Researcher: A glutamate on a helix of this target, a phage repressor from Alcaligenaceae, meets both an arginine and a tyrosine of an antibody Fv.
The target is MTTLAQRLAEAMAETGVTAADLVRATGAKAPSVHKWVHGLTKNIRGANLVAAARLLRVNEAWLADGKGPKSRSESTIGWPFPDISPEDYARLSEADREDIHALVRLKVSRLSKRDSAKAA
The starting design is VH: QVQLQESGPGLVKPSETLSLTCTVSGGSIDDDNHFWGWIRQPPGKGLEWIGSILVTGTTLYNPSLKSRVTISVDTSKNQFSLKMNSMTAADTAVYYCARPGPRSRGGGRPRGGVYFGYWGQGTLVTVSS VL: QSALTQPPSVSGAPGQRVAISCTGSSAINIGNRYIHWYQQLPRTAPKLLIYGNSNRPSGVPDRFSGSQSGTSASLVITGLQPEDEADYFCQSYDRRLNALVFGTGTKVTVL

This is the structural model for those sequences.
Amino acid sequence: MTTLAQRLAEAMAETGVTAADLVRATGAKAPSVHKWVHGLTKNIRGANLVAAARLLRVNEAWLADGKGPKSRSESTIGWPFPDISPEDYARLSEADREDIHALVRLKVSRLSKRDSAKAA
Amino acid sequence: QVQLQESGPGLVKPSETLSLTCTVSGGSIDDDNHFWGWIRQPPGKGLEWIGSILVTGTTLYNPSLKSRVTISVDTSKNQFSLKMNSMTAADTAVYYCARPGPRSRGGGRPRGGVYFGYWGQGTLVTVSS
Amino acid sequence: QSALTQPPSVSGAPGQRVAISCTGSSAINIGNRYIHWYQQLPRTAPKLLIYGNSNRPSGVPDRFSGSQSGTSASLVITGLQPEDEADYFCQSYDRRLNALVFGTGTKVTVL
């Protein structure tokens, strides 16, 4: 549905990544990157795809083919546990999640008290 | 030093098409993959991004306007243009063209998304009912 | 659908500190965003003031600073001066819309 050039443009607009940045991050030659952004090729291959997707903070499948979500961050924005997947968190019991929520709520309440004291 | 200048009619009748051109001077429009932008501001109100174009012709549009907006580039004239169909009184605004940047000059440069460091003076477009 | 909310106005006397908040319409949307700030003097085009949360372009005085924390961003003006009386807009990218979005705007009045 969308083209490679269109998906690149969307990701570049979000991140501010330029064609020069893509050259540096992938190690691809500038004429190759030029072909990607001008729509002169339909595919980015292999290691170049991996490096480009990482720099642009998008999923490889989305960048390569337009398949699936653009990035995990649409489904995990604000996820506080970088070492714990949402899937593993979901396997916790309801009681365990309630305990975690209570601790987070306590810590947050302490920030509000500190912020009020600073404002005064 | 890059400068941008909007040109086009200041008065448009309802239902007609607005056509504006941004002329770039002091630099080339085909330098790197800049996102050349159109932004508008109704009198006394806030800023609204209309859309942006890479020199390659690839465009991004504000979804609320996409159905009636076309942005194009003419590298031989160092210009990019806005066409907006079906104008209404709600489209009365100052229209700005803009270019991203400036970027960091040295190493350790942050990548901060797209922001507009270069703006035209703006042109008022009134849609008279 | 203004994704970025700012207070309509703030005021301060010369020499004082003022702060302008920029808050996303959803806390989930702020965490990995870059926030940019523009100053708009009366009857002029916006001028880039801060980019990438906290970076000042050449020529912007260091009394202007930006930060981002959690669900909001902040522009701070220290040593407020009469020429700082202007409208201020934040700007970011809305990933759901694939659109650049500007904040609602804040008028700074110098008393």

Modeller: That is Glu14, which forms a salt bridge with VL Arg95 and lies against VL Tyr93. Nearby, VH Phe35 covers Ala9, Met12 and Ala13. Residues without VH or VL are the target's, and numbering is sequential along each chain. All structures and binding effects here are computed, not measured.

Researcher: Does VH L54I/G107E give better affinity than the start?

Modeller: Yes, better predicted affinity, so it becomes the baseline. VH Ile54 rests on Ala9 as the leucine did, and VH Glu107 has no steady partner. The pose shifts, bringing VH Val55 against His38 and VL Asn98 against Glu10. Neither edit can be credited alone.

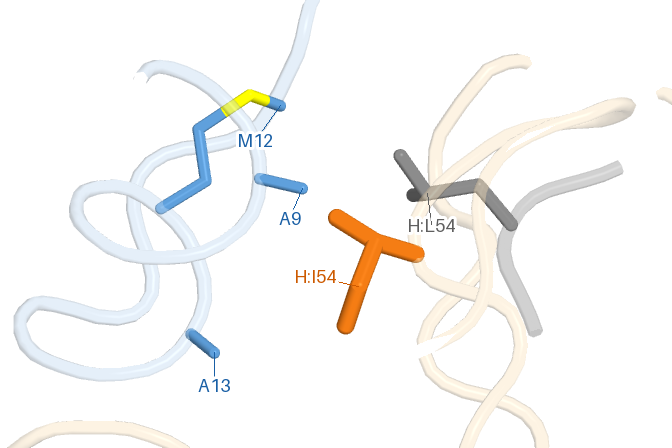
VH L54I near Ala9, Met12 and Ala13 in the new pose, with the old side chain gray, the new orange and the target blue. Dashes in these pictures mark polar contacts in a single prediction; only those that persist from model to model count as bonds in the text.

Researcher: Is binding preserved with VH T56S/P100S and VL L100Q?

Modeller: Preserved and improved in the prediction, so these edits carry forward. VL Gln100 in CDR-L3 hydrogen-bonds to Ala13's backbone, which leucine's side chain cannot do, and that may help. VH Ser56 trades a backbone hydrogen bond to His38 for packing, while VH position 100 stays out of contact.

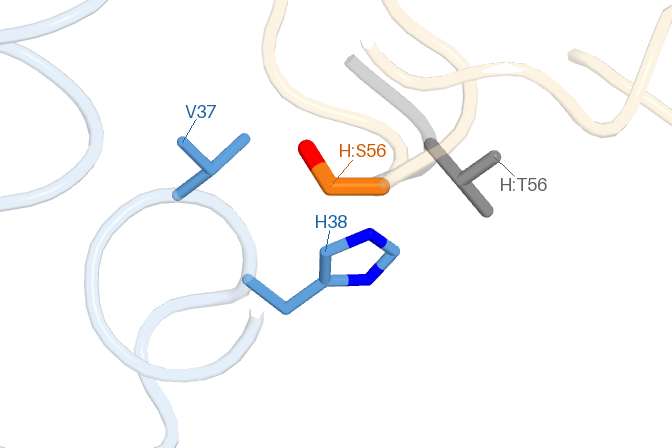
VH T56S beside Val37 and His38.

Researcher: Would you expect VH F35W/G113N with VL R95H to loosen the hold?

Modeller: Yes, I'd expect it to loosen greatly. No reliable pose emerges, so the cause is uncertain, but the edits alter the ring on Met12 and Ala13, a glycine bonded to Thr15's backbone, and a salt bridge to Glu14.

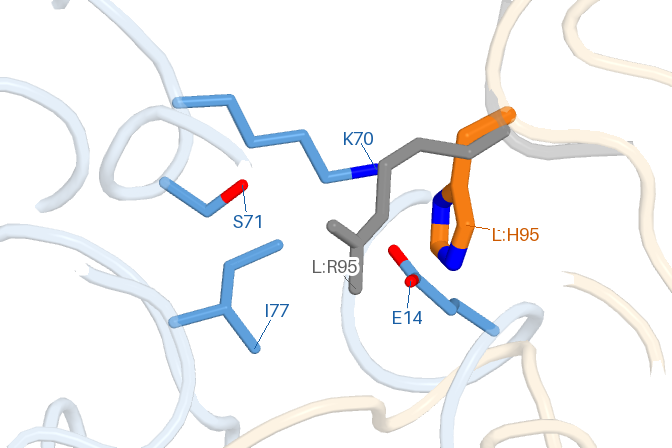
VL R95H laid onto the baseline pose near Glu14 and Ser71.

Researcher: Does the mutant with VH S56T and VL S54N/Q100E hold on more tightly?

Modeller: Seemingly not; its predicted grip loosens sharply, and its placement is unresolved. Glutamate cannot donate the hydrogen bond that VL Gln100 gives Ala13's backbone, a possible cause. The VH edit restores threonine beside His38, and VL Ser54 had no steady contact.

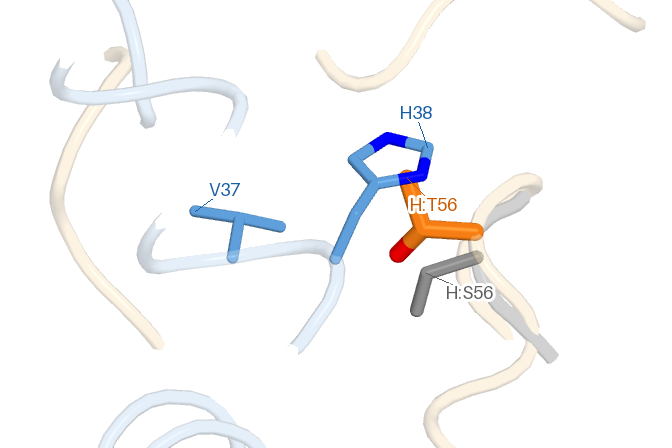
VH S56T laid onto the baseline pose near Val37 and His38.

Researcher: Would VL R33N/L97Q raise or lower binding?

Modeller: Lower it a great deal, the prediction says. VL Asn33 gives up the arginine's salt bridge to Glu14 and only grazes Glu94 and Arg97. VL position 97 has no steady contact either way, so the contacts don't settle which edit is responsible.

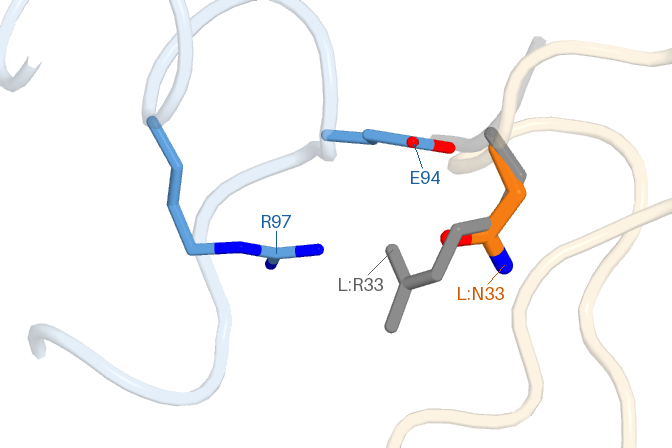
VL R33N in the new pose, near Glu94 and Arg97.

Researcher: Does VH L60M/G113R with VL R95S improve binding, or is it a liability?

Modeller: It's a severe predicted liability, with no dependable pose. Serine cannot keep VL Arg95's salt bridge, and arginine may crowd the spot where VH Gly113 meets Thr15. VH Leu60's packing on Glu10 is also at stake.

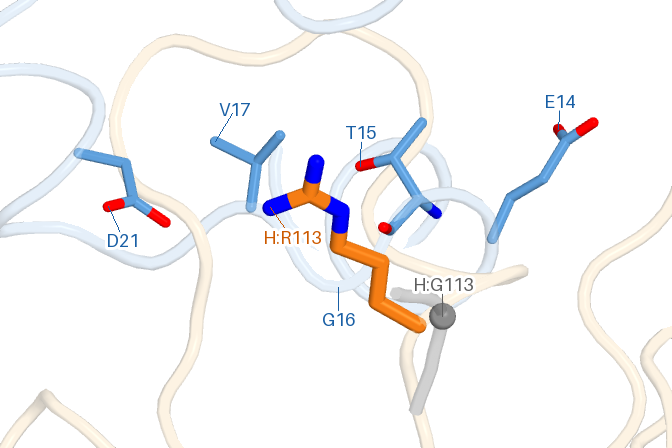
VH G113R laid onto the baseline pose near Glu14, Thr15 and Gly16.

Researcher: Does VH H34V/I54A with VL R33N give better affinity than the baseline?

Modeller: Yes, better computed affinity, making this the new baseline. None of the new residues steadily touches the target, though VH Leu60 gains packing on Ala9. The gain is poorly explained, but VL Arg33's bridge to Glu14 looks dispensable here, casting suspicion on VL L97Q earlier.

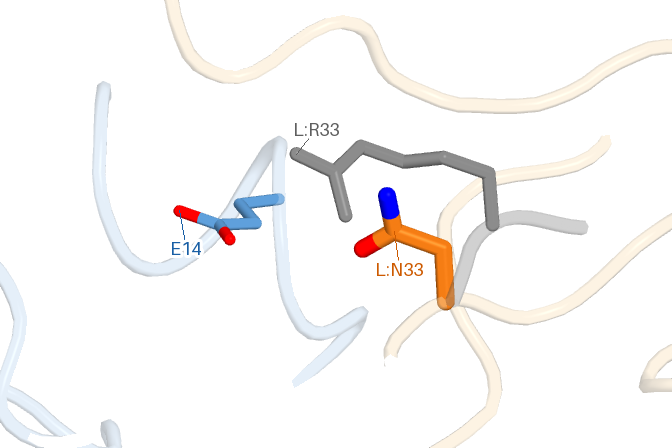
VL R33N beside Glu14.

Researcher: Is binding preserved with VH S56R/L60G and VL R95K?

Modeller: No, modelled binding is much reduced. VL Lys95 keeps the Glu14 bridge, but VH Gly60 leaves Ala9 and Glu10 without the leucine's cover, which may be costly. The pose shifts, and VH Arg56 lies against His34 instead of His38.

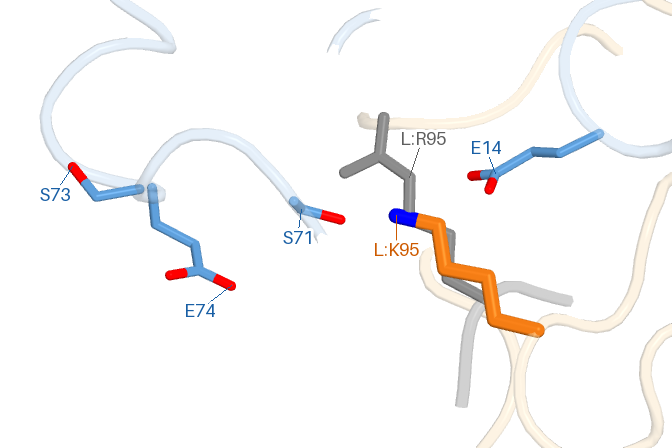
VL R95K near Glu14 and Ser71.

Researcher: Would you expect VH V34E with VL N33R/Q100E to loosen the hold?

Modeller: Yes, the predicted hold is far looser. VL Arg33 regains its Glu14 bridge, yet VL Glu100 loses the bond to Ala13, plausibly because a carboxylate suits a backbone carbonyl poorly. VH Glu34 finds no partner, and CDR-H2 loses contacts with Gln6 and His38.

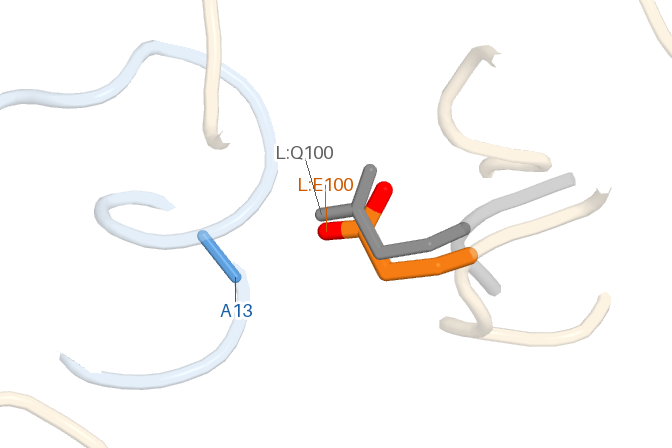
VL Q100E beside Ala13.

Researcher: Does the VH D32E/P110F/V114T mutant hold on more tightly?

Modeller: Seemingly not; its modelled grip loosens. VH Glu32 keeps hydrogen bonds to His34 and His38, but VH Phe110 loses the proline's packing on Asp21 and Leu55. In a shifted pose, VH Thr114 bonds to Ala13's backbone while VL Gln100 lets go, perhaps through competition.

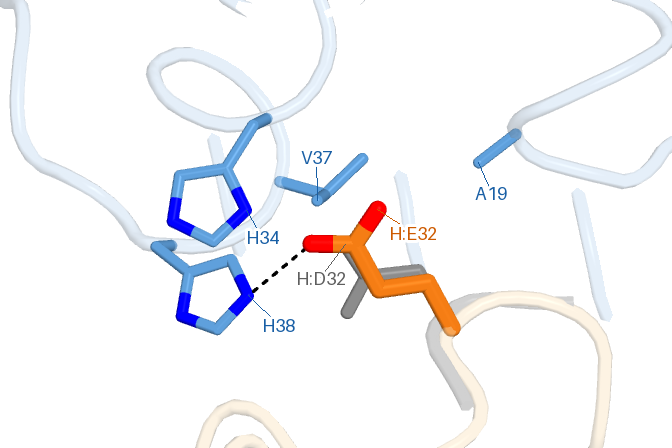
VH D32E near His34 and His38.

Researcher: Would VH S56T with VL N32F/N33S raise or lower binding?

Modeller: I'd expect it to lower binding. VH Thr56 adds Val37 to its His38 contact, VL Phe32 settles on Trp79 where the asparagine only brushed Arg57 and Pro82, and VL Ser33 stays clear. This added packing doesn't explain the decline.

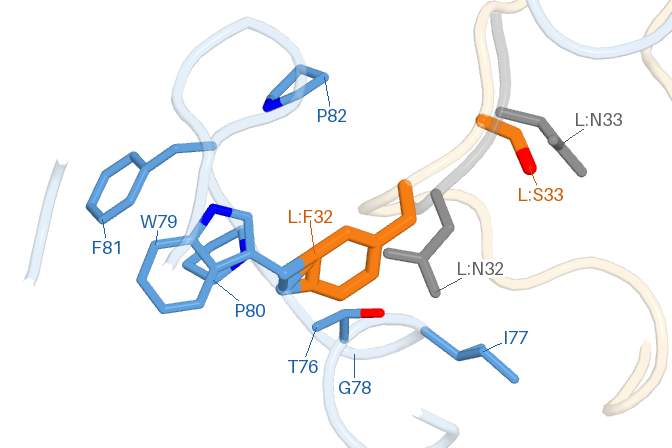
VL N32F/N33S near Trp79 and Pro82.

Researcher: Does VH R111N with VL Y34F/Y93W help, or is it a liability?

Modeller: Neither; it's predicted to be about neutral, and the baseline stays. VL Trp93 covers Ala13 and Glu14 as tyrosine did, and VL Phe34 loses only glancing contacts. VH Asn111 drops a hydrogen bond to Leu55's backbone but removes a positive charge beside Arg57, effects that may cancel.

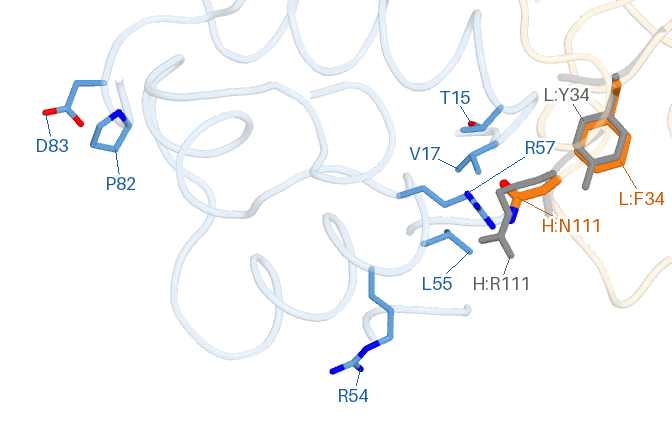
VH R111N and VL Y34F near Leu55, Arg57 and Asp83.

Researcher: Does VH F35H/V55T with VL Q100M give better affinity?

Modeller: No, far poorer predicted affinity. The more polar VH His35 leaves Ala9, Met12 and Ala13, and VL Met100 cannot keep the bond to Ala13's backbone. Either loss could matter. VH position 55 still just brushes His38, and the shifted pose parts VH Gly113 from Thr15.

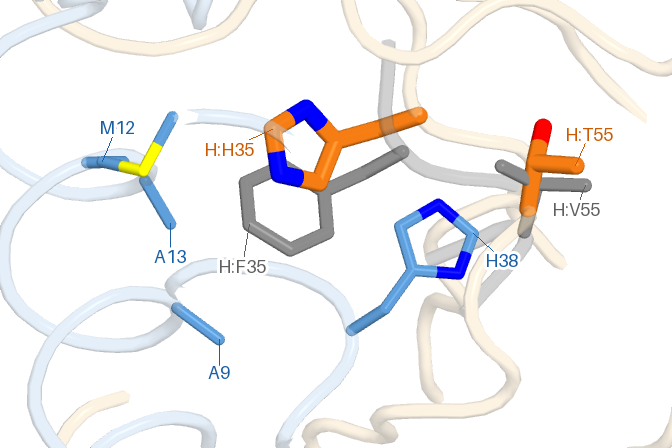
VH F35H/V55T near Ala9, Met12, Ala13 and His38.

Researcher: Is binding preserved with VH D32Y/R111L and VL R95H?

Modeller: No, computed binding falls steeply. As the pose moves, VH Tyr32 exchanges the aspartate's bonds to His34 and His38 for a backbone bond to Thr18. VH Leu111 leaves Leu55 and Arg57, and VL His95 loses the Glu14 bridge, probably being too short and mostly uncharged.

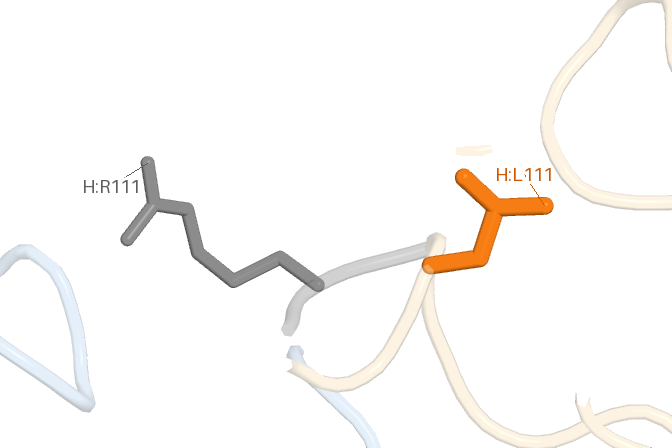
VH R111L in the new pose, with no target residue close enough to draw.

Researcher: Would you expect VH L60K/G112S with VL N33G to loosen the hold?

Modeller: Yes, it's predicted to loosen. VH Lys60 merely skims Glu10 despite the opposite charge, so losing leucine's packing there and on Ala9 may be the cost. VH Ser112 keeps the backbone bond to Thr15, and VL position 33 remains out of contact.

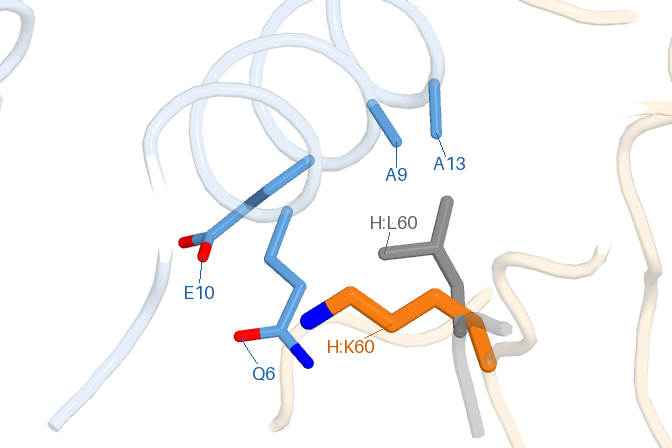
VH L60K near Ala9 and Glu10.

Researcher: Does the mutant with VH F35Y/S56R and VL R95Y hold on more tightly?

Modeller: Seemingly not; its computed grip is far weaker. The pose shifts and VH Tyr35 moves from the Met12 patch to Gly16, Val17 and Thr18, perhaps to satisfy its hydroxyl. VH Arg56 loses the serine's packing on His38, and VL Tyr95 cannot form the Glu14 bridge.

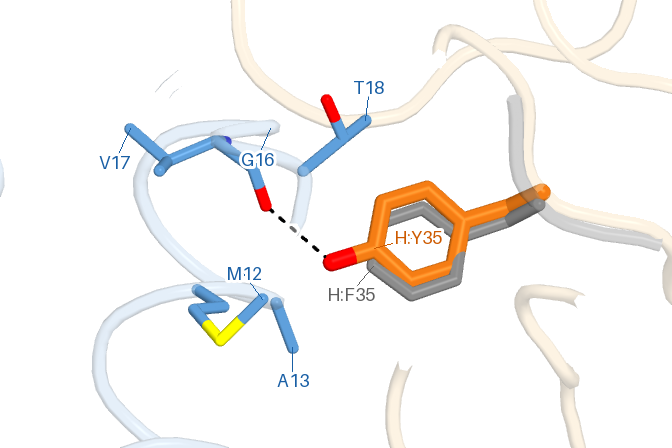
VH F35Y in the new pose, near Met12, Gly16, Val17 and Thr18.

Researcher: Would VH T58L/V114L with VL N33Y raise or lower binding?

Modeller: Lower it greatly, by prediction, with no trustworthy pose. VH Thr58 sits against Gln6 and Ala9, and VH Val114 against Ala13, so larger leucines may not fit. VL Asn33 had no steady contact to lose.

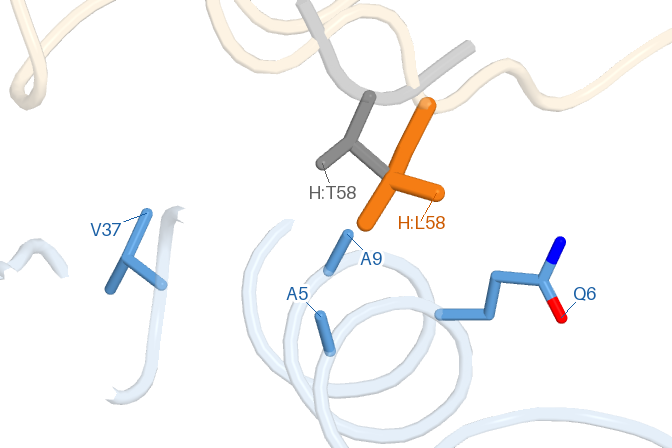
VH T58L near Ala5, Gln6, Ala9 and Val37.

Researcher: Which design is best overall?

Modeller: The one carrying VH H34V/L54A/T56S/P100S/G107E and VL R33N/L100Q relative to the start. It is predicted to bind far better, with a confidently modelled interface.
Its sequence is VH: QVQLQESGPGLVKPSETLSLTCTVSGGSIDDDNVFWGWIRQPPGKGLEWIGSIAVSGTTLYNPSLKSRVTISVDTSKNQFSLKMNSMTAADTAVYYCARSGPRSRGEGRPRGGVYFGYWGQGTLVTVSS VL: QSALTQPPSVSGAPGQRVAISCTGSSAINIGNNYIHWYQQLPRTAPKLLIYGNSNRPSGVPDRFSGSQSGTSASLVITGLQPEDEADYFCQSYDRRLNAQVFGTGTKVTVL

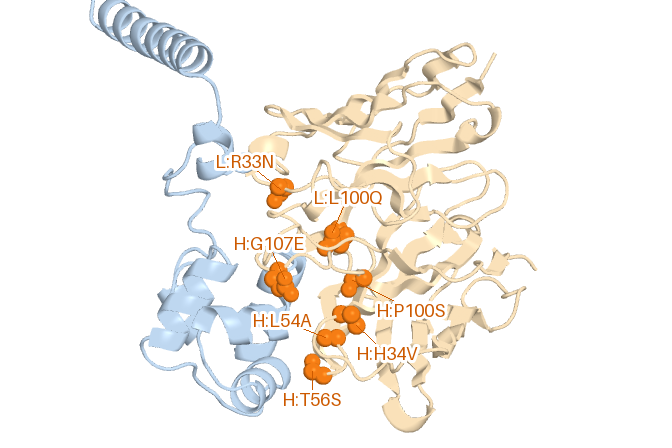
The final complex, with the target pale blue, the binder pale orange and side chains changed from the start as orange spheres.

Researcher: What does this target want from a binder?

Modeller: The edits come in groups, so single-position preferences are inferences. The predictions favor nonpolar cover on the helix bearing Ala9, Met12 and Ala13: VH Phe35, VH Leu60, a compact VH Val114, and an aromatic ring at VL position 93, where tryptophan also seems tolerated.

Around that patch they favor well-matched polar partners: the long, positive VL Arg95 for Glu14, the donor VL Gln100 for Ala13's backbone, and a carboxylate at VH position 32 for His34 and His38. Small residues suit the close approaches, with VH Ser56 at His38, VH Thr58 at Gln6 and VH Gly113 along Thr15's backbone.

They argue against polar or larger rings at VH position 35, replacing VH Leu60, adding bulk at those close approaches, and removing the charge at VL position 95 or the donor at VL position 100.